# Substitutions in a nanobody against the protease Prp

The target is the ribosomal processing cysteine protease Prp from Bacillota: MISVAITKRNNQYYSILFDGHAGYDDAGYDIVCSAVSVLVLNTINSIEKFTDDAMTTEFVEEDGHIFTTFPESLSEKSQVLLDAMLLGLEEIQKQYGDEYISLLYKEV

The starting nanobody, numbered sequentially along its chain, is: DVQLQESGGGLVQAGGSLRLSCAASGSISDLILIGWWRQAPGKEREFVARIILGENINLADSVKGRFTISIDSAENTLALQMNRLKPEDTAVYYCFAVEESPYWGQGTQVTVSS

In silico complex, binder last:
């Protein structure tokens, strides 16, 4: 199962945790894992390239986990990019089902 | 900043049980992720079990059905109950947490003898 945990603080994006396809070799999970990781990484790279927003990204245990935090206010560009990422992730979940991807949301 | 301290390691015979604990300096309920990784001599550190947002539990296939991960909110500790231990479970077990950044504990040795 691939998990993406998204947290918000004061109604603003605070963190994204991507928990990859660790210990699972099903071909369906490989496809979903690739799609999710491209969406997450493209969003992170776009925020870095197109905005000056503060952001930190860390990789834990050889790409098993990607953790990104936004310690300060986000520009409108970043908010749109993150909303677009969530739209894509929700469509992947709709298409493949909850056994392949879990989306977790929390206000922190 | 989160400080993590493991305890409960030791020597046990195959088929036995151990319970590991990880004490955190801040509230465990505020952590995005908390879990256990292990490293055997001469091997890479490997995933054992973790909890995301206090609710989403995952365990490595090699320990499913034998290990249980849980949070004790009253004691502010993470626990790993390890049952039916095998010699292959011999490793240093590390507590790991994510809040604003990742944090590692110092590790506790688990040795399972034949």
């Amino acid at each position: 199962m691939i998990s993406v945990a998204i947290t918000k603080r004061n109604n603003q994006y605070y963190s994204i945790l991507f928990d990859g396809h660790a210990g699972y070799d099903d071909a369906g999970y490989d496809i979903v894992c690739s799609a999710v990781s491209v969406l997450v990484l493209n969003t992170i790279n776009s925020i870095e390239k197109f905005t000056d927003d503060a952001m930190t990204t860390e990789f834990v245990e050889e790409d098993g986990h990607i953790f990104t935090t936004f310690p300060e206010s986000l520009s409108e560009k970043s908010q749109v990019l993150l909303d677009a990422m969530l739209l894509g992730l929700e469509e992947i979940q709709k298409q493949y089902g909850d056994e392949y991807i879990s989306l977790l949301y929390k206000e922190v | 900043d989160v400080q993590l301290q493991e305890s409960g390691g030791g020597l046990v015979q195959a088929g036995g049980s151990l319970r590991l604990s990880c004490a955190a300096s801040g509230s465990i309920s505020d952590l995005i992720l908390i879990g256990w990784w292990r490293q055997a001599p001469g091997k890479e550190r490997e995933f054992v079990a973790r909890i995301i947002l206090g609710e989403n539990i995952n365990l490595a296939d090699s320990v499913k059905g034998r290990f249980t991960i849980s949070i004790d909110s009253a004691e502010n500790t993470l626990a790993l109950q390890m049952n039916r231990l095998k010699p292959e479970d011999t490793a240093v077990y590390y507590c790991f947490a994510v809040e604003e950044s990742p944090y590692w504990g110092q590790g506790t040795q688990v040795t399972v003898s034949s």

All structures and outcomes here are computed predictions, and none has been tested experimentally.

Round 1. S29K+R50I+E100S changes each of the binder's CDR loops. R50 in CDR2 forms a salt bridge with target D19, while S29 only grazes target K106 and E100 grazes target Y14, F67 and T69. Predicted affinity falls sharply, and the starting design remains the parent. The variant has no reliable placement, but losing the charge partner of D19 is a plausible cause.

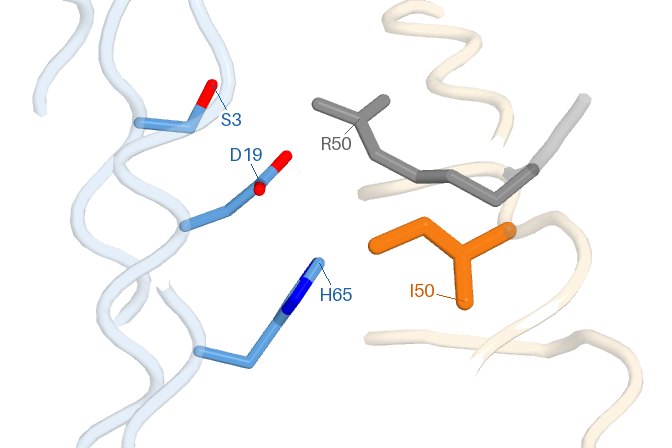
R50I near target S3, D19 and H65, with the old side chain gray, the new one orange and target residues blue. Throughout, dashed lines are the polar contacts of just the one model drawn; the discussion ignores those that don't recur across predictions.

Round 2. R50F+N56V replaces the arginine paired with target D19 and a CDR2 asparagine resting against target L104. Predicted affinity is much lower, so the parent stays. Again the binding mode is uncertain. Neither new side chain can pair with a carboxylate, and suspicion falls on losing R50, though that change is not isolated.

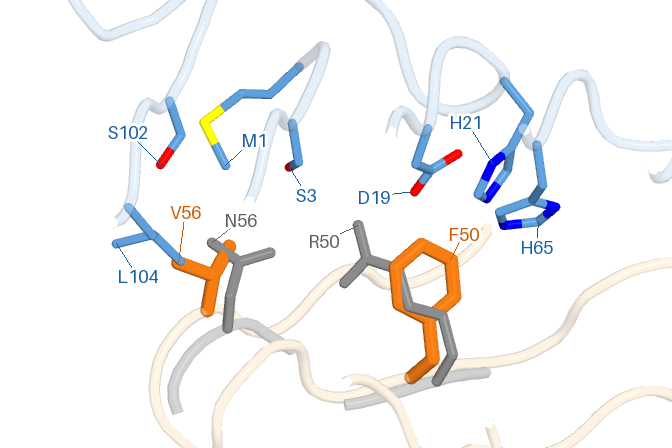
R50F and N56V with target M1, S3, D19, H21, H65, S102 and L104.

Round 3. In I52L+L53K+F96L+E99Q, the CDR2 residues have the main contacts: I52 with target L17, D19 and L104, and L53 with target A5, L104 and K106. In CDR3, F96 and E99 merely brush target V60 and F67, respectively. The set is predicted to be deleterious and is dropped. No dependable pose emerges, but a lysine may be unwelcome on a greasy patch beside K106.

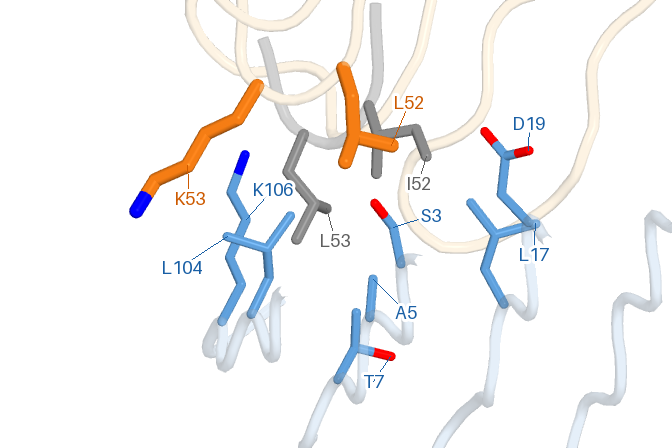
I52L and L53K with target S3, A5, T7, L17, D19, L104 and K106.

Round 4. L33F+L53F puts rings in place of the CDR1 leucine on target L17 and the CDR2 leucine on target A5, L104 and K106. Predicted affinity rises, and this becomes the parent. F33 stays on L17, while F53 keeps the leucine's partners and adds target T7 and Y105; binder I52 slips off target D19. Broader coverage of the target's strands by F53 may explain the gain, although the substitutions are not separated.

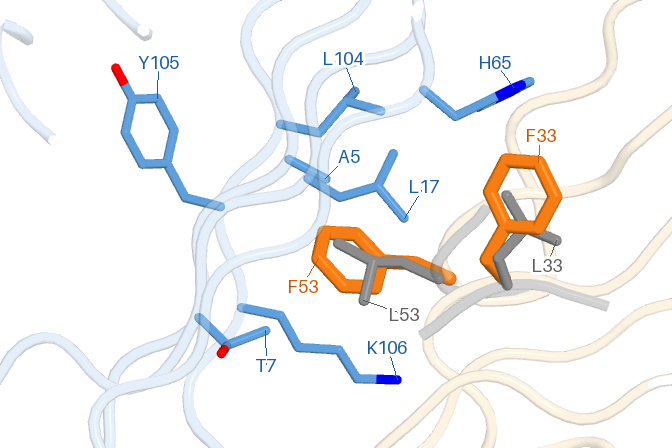
L33F and L53F with target A5, T7, L17, H65, L104, Y105 and K106.

Round 5. S29G+F96A+S101E alters binder residues in marginal contact with target K106, V60 and F67, respectively. It is predicted to destabilize the complex severely and is discarded. With no trustworthy pose, the cause is unclear. Alanine might leave a hollow at the base of CDR3, or glutamate might be repelled by target E58.

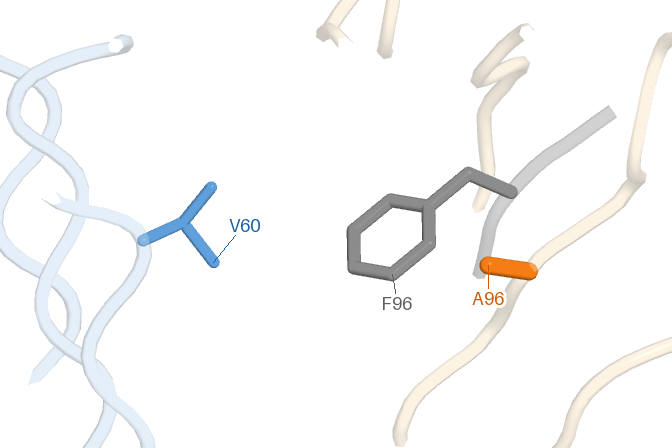
F96A beside target V60.

Round 6. V98I adds a carbon to a CDR3 residue lying against target F67. The substitution is predicted to be neutral, and the parent is unchanged. I98 also reaches target L17, and binder P102 picks up target V60, so the extra bulk seems to fit without bringing a clear benefit.

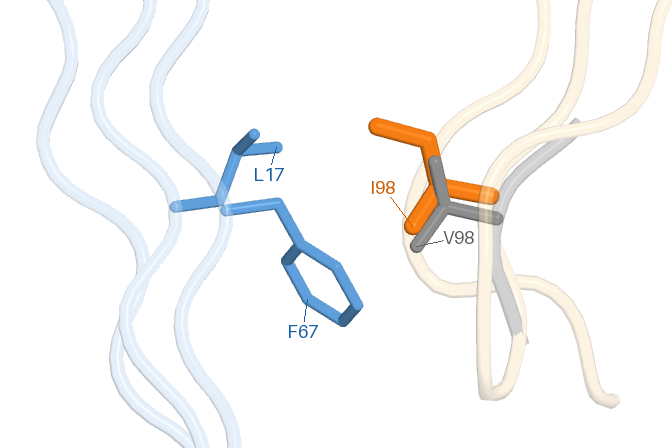
V98I with target L17 and F67.

Round 7. N56E+V98I+E99L+E100D involves N56 on target L104, V98 on target F67, and two CDR3 glutamates that skim the surface around F67. Predicted affinity is higher, and all four substitutions carry forward. E56 keeps L104, meets target M1 and hydrogen-bonds to target S3 and S102. I98 again reaches target L17, L99 and D100 stay peripheral, and binder R45 forms a salt bridge with target E61. Since V98I alone made little difference, the serine hydrogen bonds are an attractive but unproven explanation.

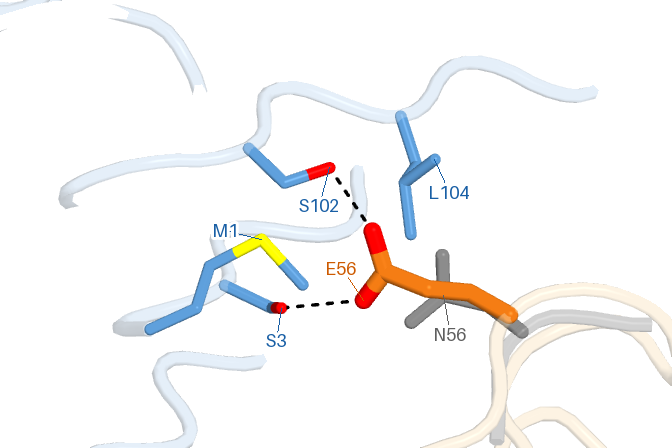
N56E with target M1, S3, S102 and L104.

Round 8. F33T+D100W+P102D replaces the ring now lying on target L17 and H65, an aspartate just reaching target F67 and T69, and the CDR3 proline on target E58 and V60. Predicted affinity drops steeply, and the parent is retained. The variant cannot be placed with confidence. Threonine probably covers L17 poorly, and D102 would bring negative charge toward E58.

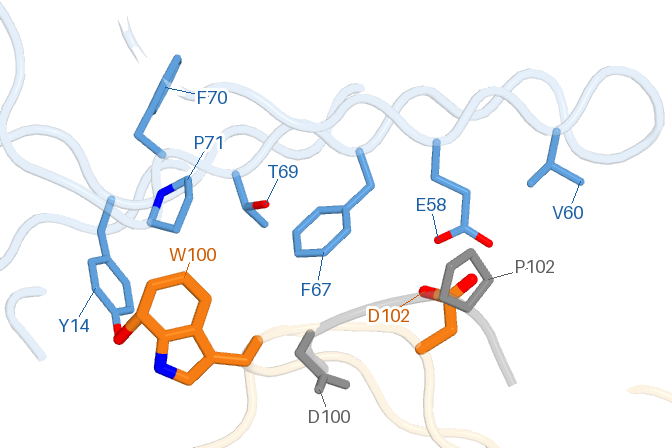
D100W and P102D with target Y14, E58, V60, F67, T69, F70 and P71.

Round 9. L99V shortens a CDR3 side chain that has only a glancing contact with target F67. It is predicted to be deleterious and is not kept. Valine makes the same faint contact, so the interface does not explain the loss.

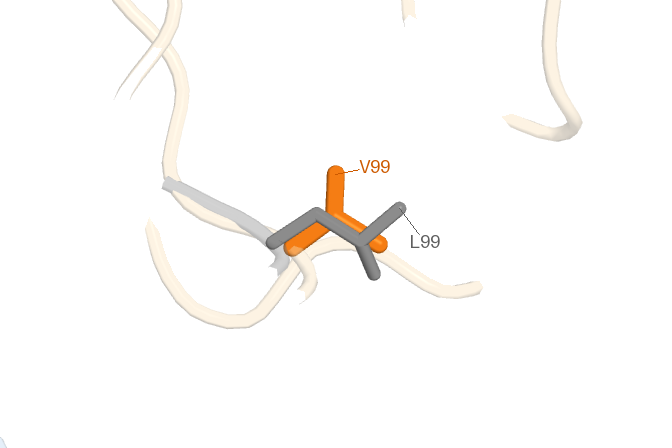
L99V, with no target residue close enough to be drawn.

Round 10. I32V+F53M+N58A+L99P changes I32 of CDR1, on target T7, L17 and F67, and F53, spread over target A5, T7 and L104 to K106. It also removes N58, which hydrogen-bonds to the backbone of target A22, and the peripheral L99. Predicted affinity is far lower, so the parent stands. Both V32 and M53 lose T7, M53 also loses Y105, and the A22 hydrogen bond disappears. Thinner packing is a likely contributor, and proline may also distort CDR3.

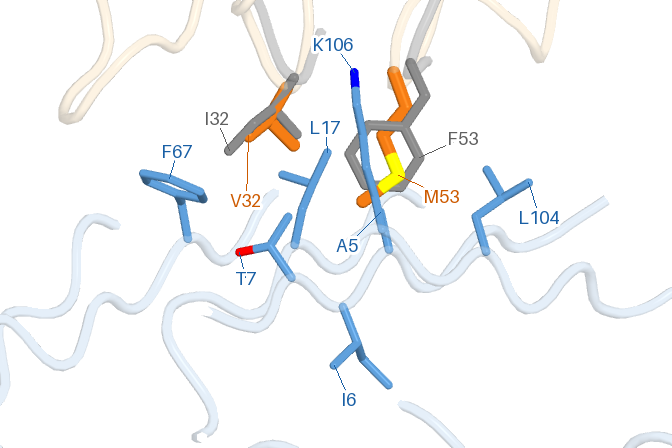
I32V and F53M with target A5, I6, T7, L17, F67, L104 and K106.

Round 11. S29L+F33L+P102G acts on the serine grazing target K106, the ring on target L17 and H65, and the proline on target E58 and V60. The combination is predicted to stabilize the complex and becomes the parent. The restored L33 still covers L17. Backbone hydrogen bonds now join L29 to K106 and G102 to E58, and binder S101 also bonds to E58, though the R45 bridge to target E61 is lost. Trading proline for glycine frees a backbone NH and may let CDR3 settle against E58.

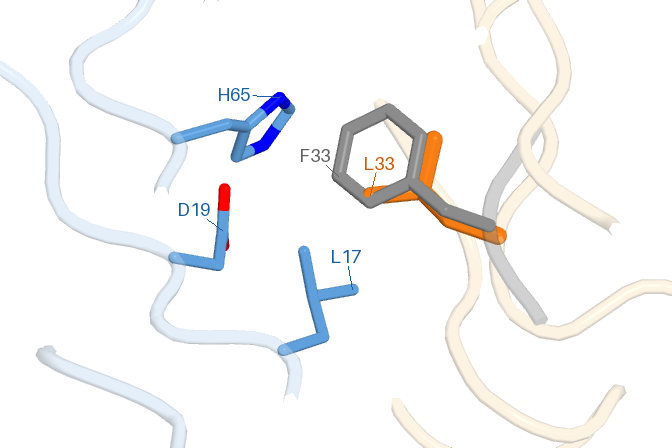
F33L with target L17, D19 and H65.

Round 12. I98M puts a flexible side chain in place of the branched one on target L17 and F67. Predicted affinity falls, and isoleucine stays. Methionine has the same partners, so the contacts give no answer; perhaps it fits less snugly or loses more freedom on binding.

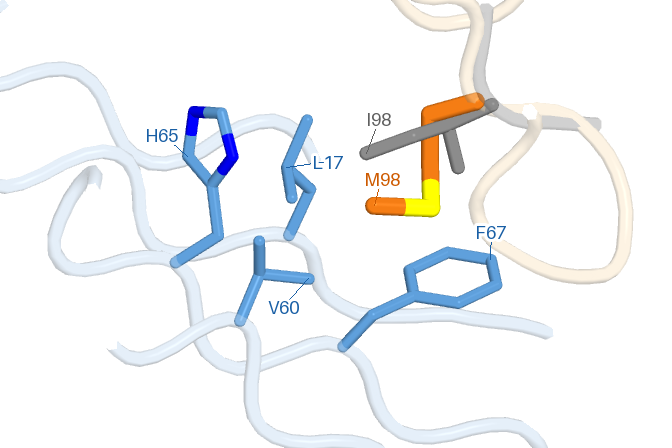
I98M with target L17, V60, H65 and F67.

Round 13. S101H replaces the CDR3 serine that hydrogen-bonds to target E58. Predicted affinity is essentially unchanged, and the parent keeps serine. Histidine makes the bond too, suggesting that either donor will serve.

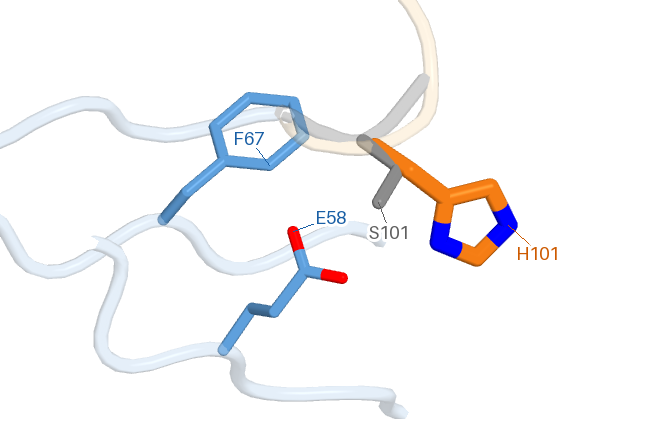
S101H with target E58 and F67.

Round 14. L33M+I52M+N58A+D100R alters L33 on target L17 and I52 on target D19 and L104. N58 now only skirts target M1 and H21, as D100 does target F67. The set is predicted to be strongly deleterious and is rejected. M33 keeps L17, A58 and R100 hardly engage, and M52 extends to target S3, A5 and L17. Crowding at position 52 is possible, but no single substitution can be blamed.

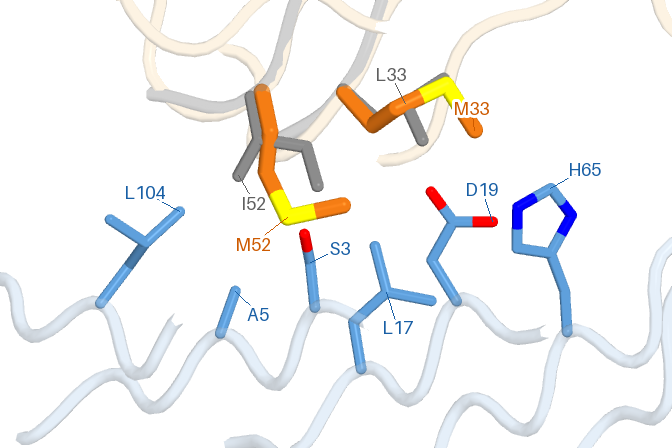
L33M and I52M with target S3, A5, L17, D19, H65 and L104.

Round 15. I52W enlarges the CDR2 residue sitting on target D19 and L104. Predicted affinity falls a long way, so I52 is retained. Tryptophan adds target S3, A5 and L17, but binder E56 loses target M1 and its hydrogen bonds to target S3 and S102. The large ring apparently gains its contacts by displacing a useful neighbor.

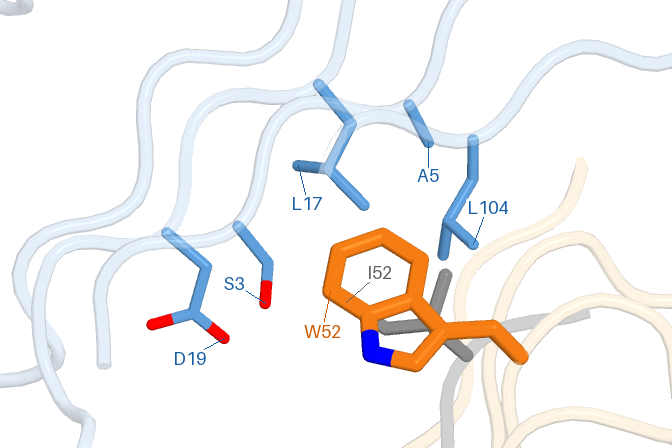
I52W with target S3, A5, L17, D19 and L104.

Round 16. F96M replaces the ring at the base of CDR3, which now rests on target V60. It is predicted to be beneficial, giving a new parent. M96 holds V60, and binder I98 now reaches it too. The slimmer, still hydrophobic side chain probably lets the loop sit closer.

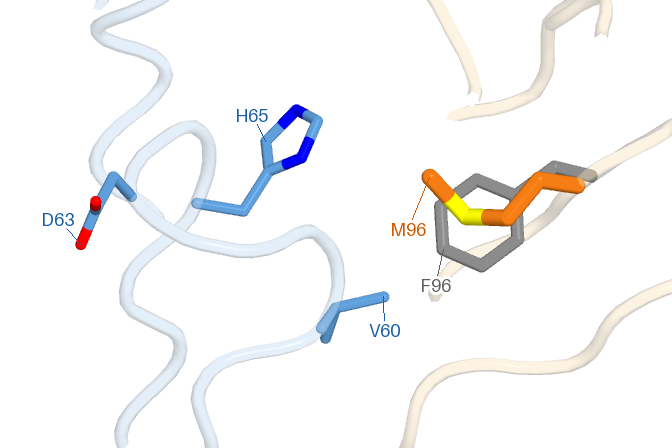
F96M with target V60, D63 and H65.

Round 17. R50L+M96N+D100S+S101K changes R50, bonded to target S3 and D19, M96 on target V60, the peripheral D100, and S101, bonded to target E58. Predicted affinity is much lower, and the parent stays. L50 touches target H21 instead, N96 finds no stable partner, and K101 makes no bond to E58. Binder I98 also leaves target L17 and V60. Polar anchors and hydrophobic packing go together, and both losses probably matter.

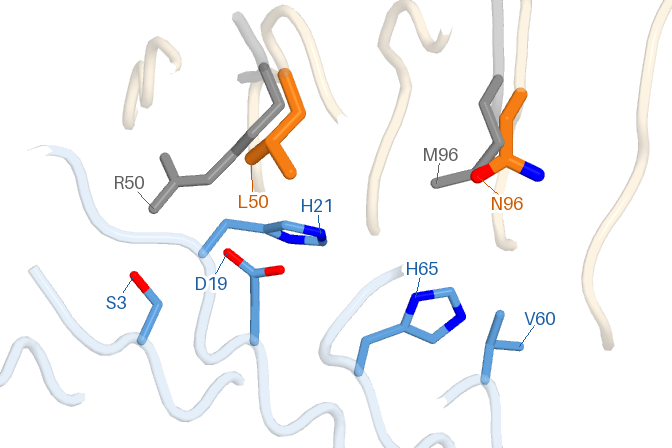
R50L and M96N with target S3, D19, H21, V60 and H65.

Round 18. I98L+G102E replaces the isoleucine now spanning target L17, V60, H65 and F67, and the glycine whose backbone bonds to target E58. The pair is predicted to destabilize the complex greatly and is not adopted. L98 keeps only L17 and F67, and binder M96 loses V60. E102 meets V60 but gives up the E58 bond and lies near target D63. Charge repulsion and looser packing may both contribute.

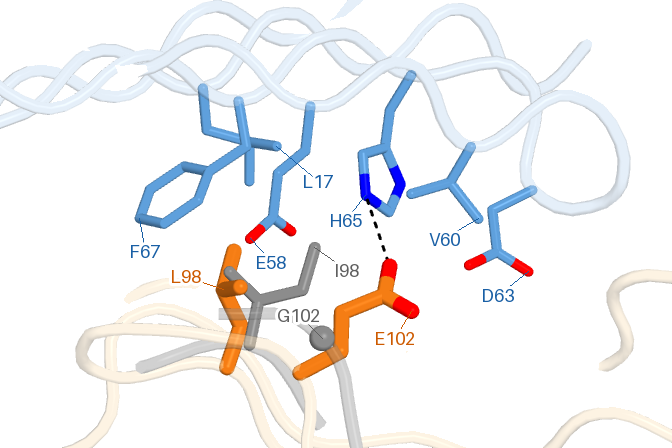
I98L and G102E with target L17, E58, V60, D63, H65 and F67.

The best design is the parent from round 16, which carries S29L+L53F+N56E+F96M+V98I+E99L+E100D+P102G. Its modelled interface is confident, and its predicted affinity is far higher than that of the start.

Its sequence is: DVQLQESGGGLVQAGGSLRLSCAASGSILDLILIGWWRQAPGKEREFVARIIFGEEINLADSVKGRFTISIDSAENTLALQMNRLKPEDTAVYYCMAILDSGYWGQGTQVTVSS

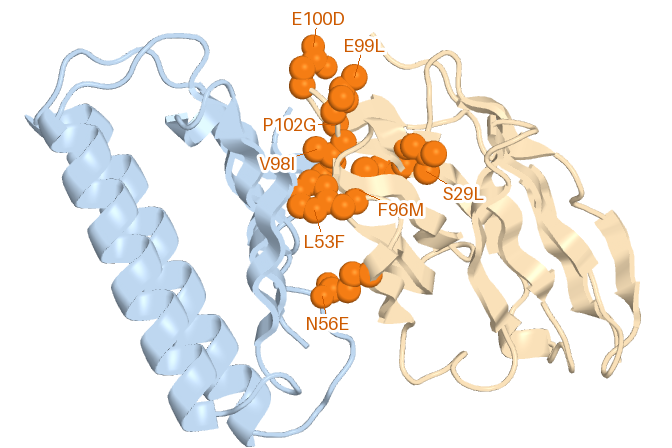
The final complex, with the target pale blue, the binder pale orange and side chains that differ from the start as orange spheres.

The predictions favor closely fitted hydrophobic side chains across the target's strands. Binder I32, L33 and I98 cover target L17, with I32 and I98 also on F67, and M96 joins I98 on target V60. Position 98 suits the beta-branched isoleucine or valine, and position 96 prefers methionine to phenylalanine. In CDR2, the favored arrangement is a compact I52 on target L104 and an aromatic F53 reaching from target A5 and T7 to K106. Framework W37 and W104 meet target E61, and F47 meets target H21.

Around this packing, the predictions favor R50 paired with target D19, E56 bonded to target S3 and S102, and backbone bonds from L29 to target K106 and G102 to target E58. Serine or histidine at 101 adds a donor for E58. Single substitutions argue against tryptophan at 52, methionine at 98 and valine at 99. Less directly, since the evidence comes from combinations, the predictions disfavor removing R50, putting alanine or asparagine at 96, and placing acidic residues at 101 or 102, near the target's own E58 and D63.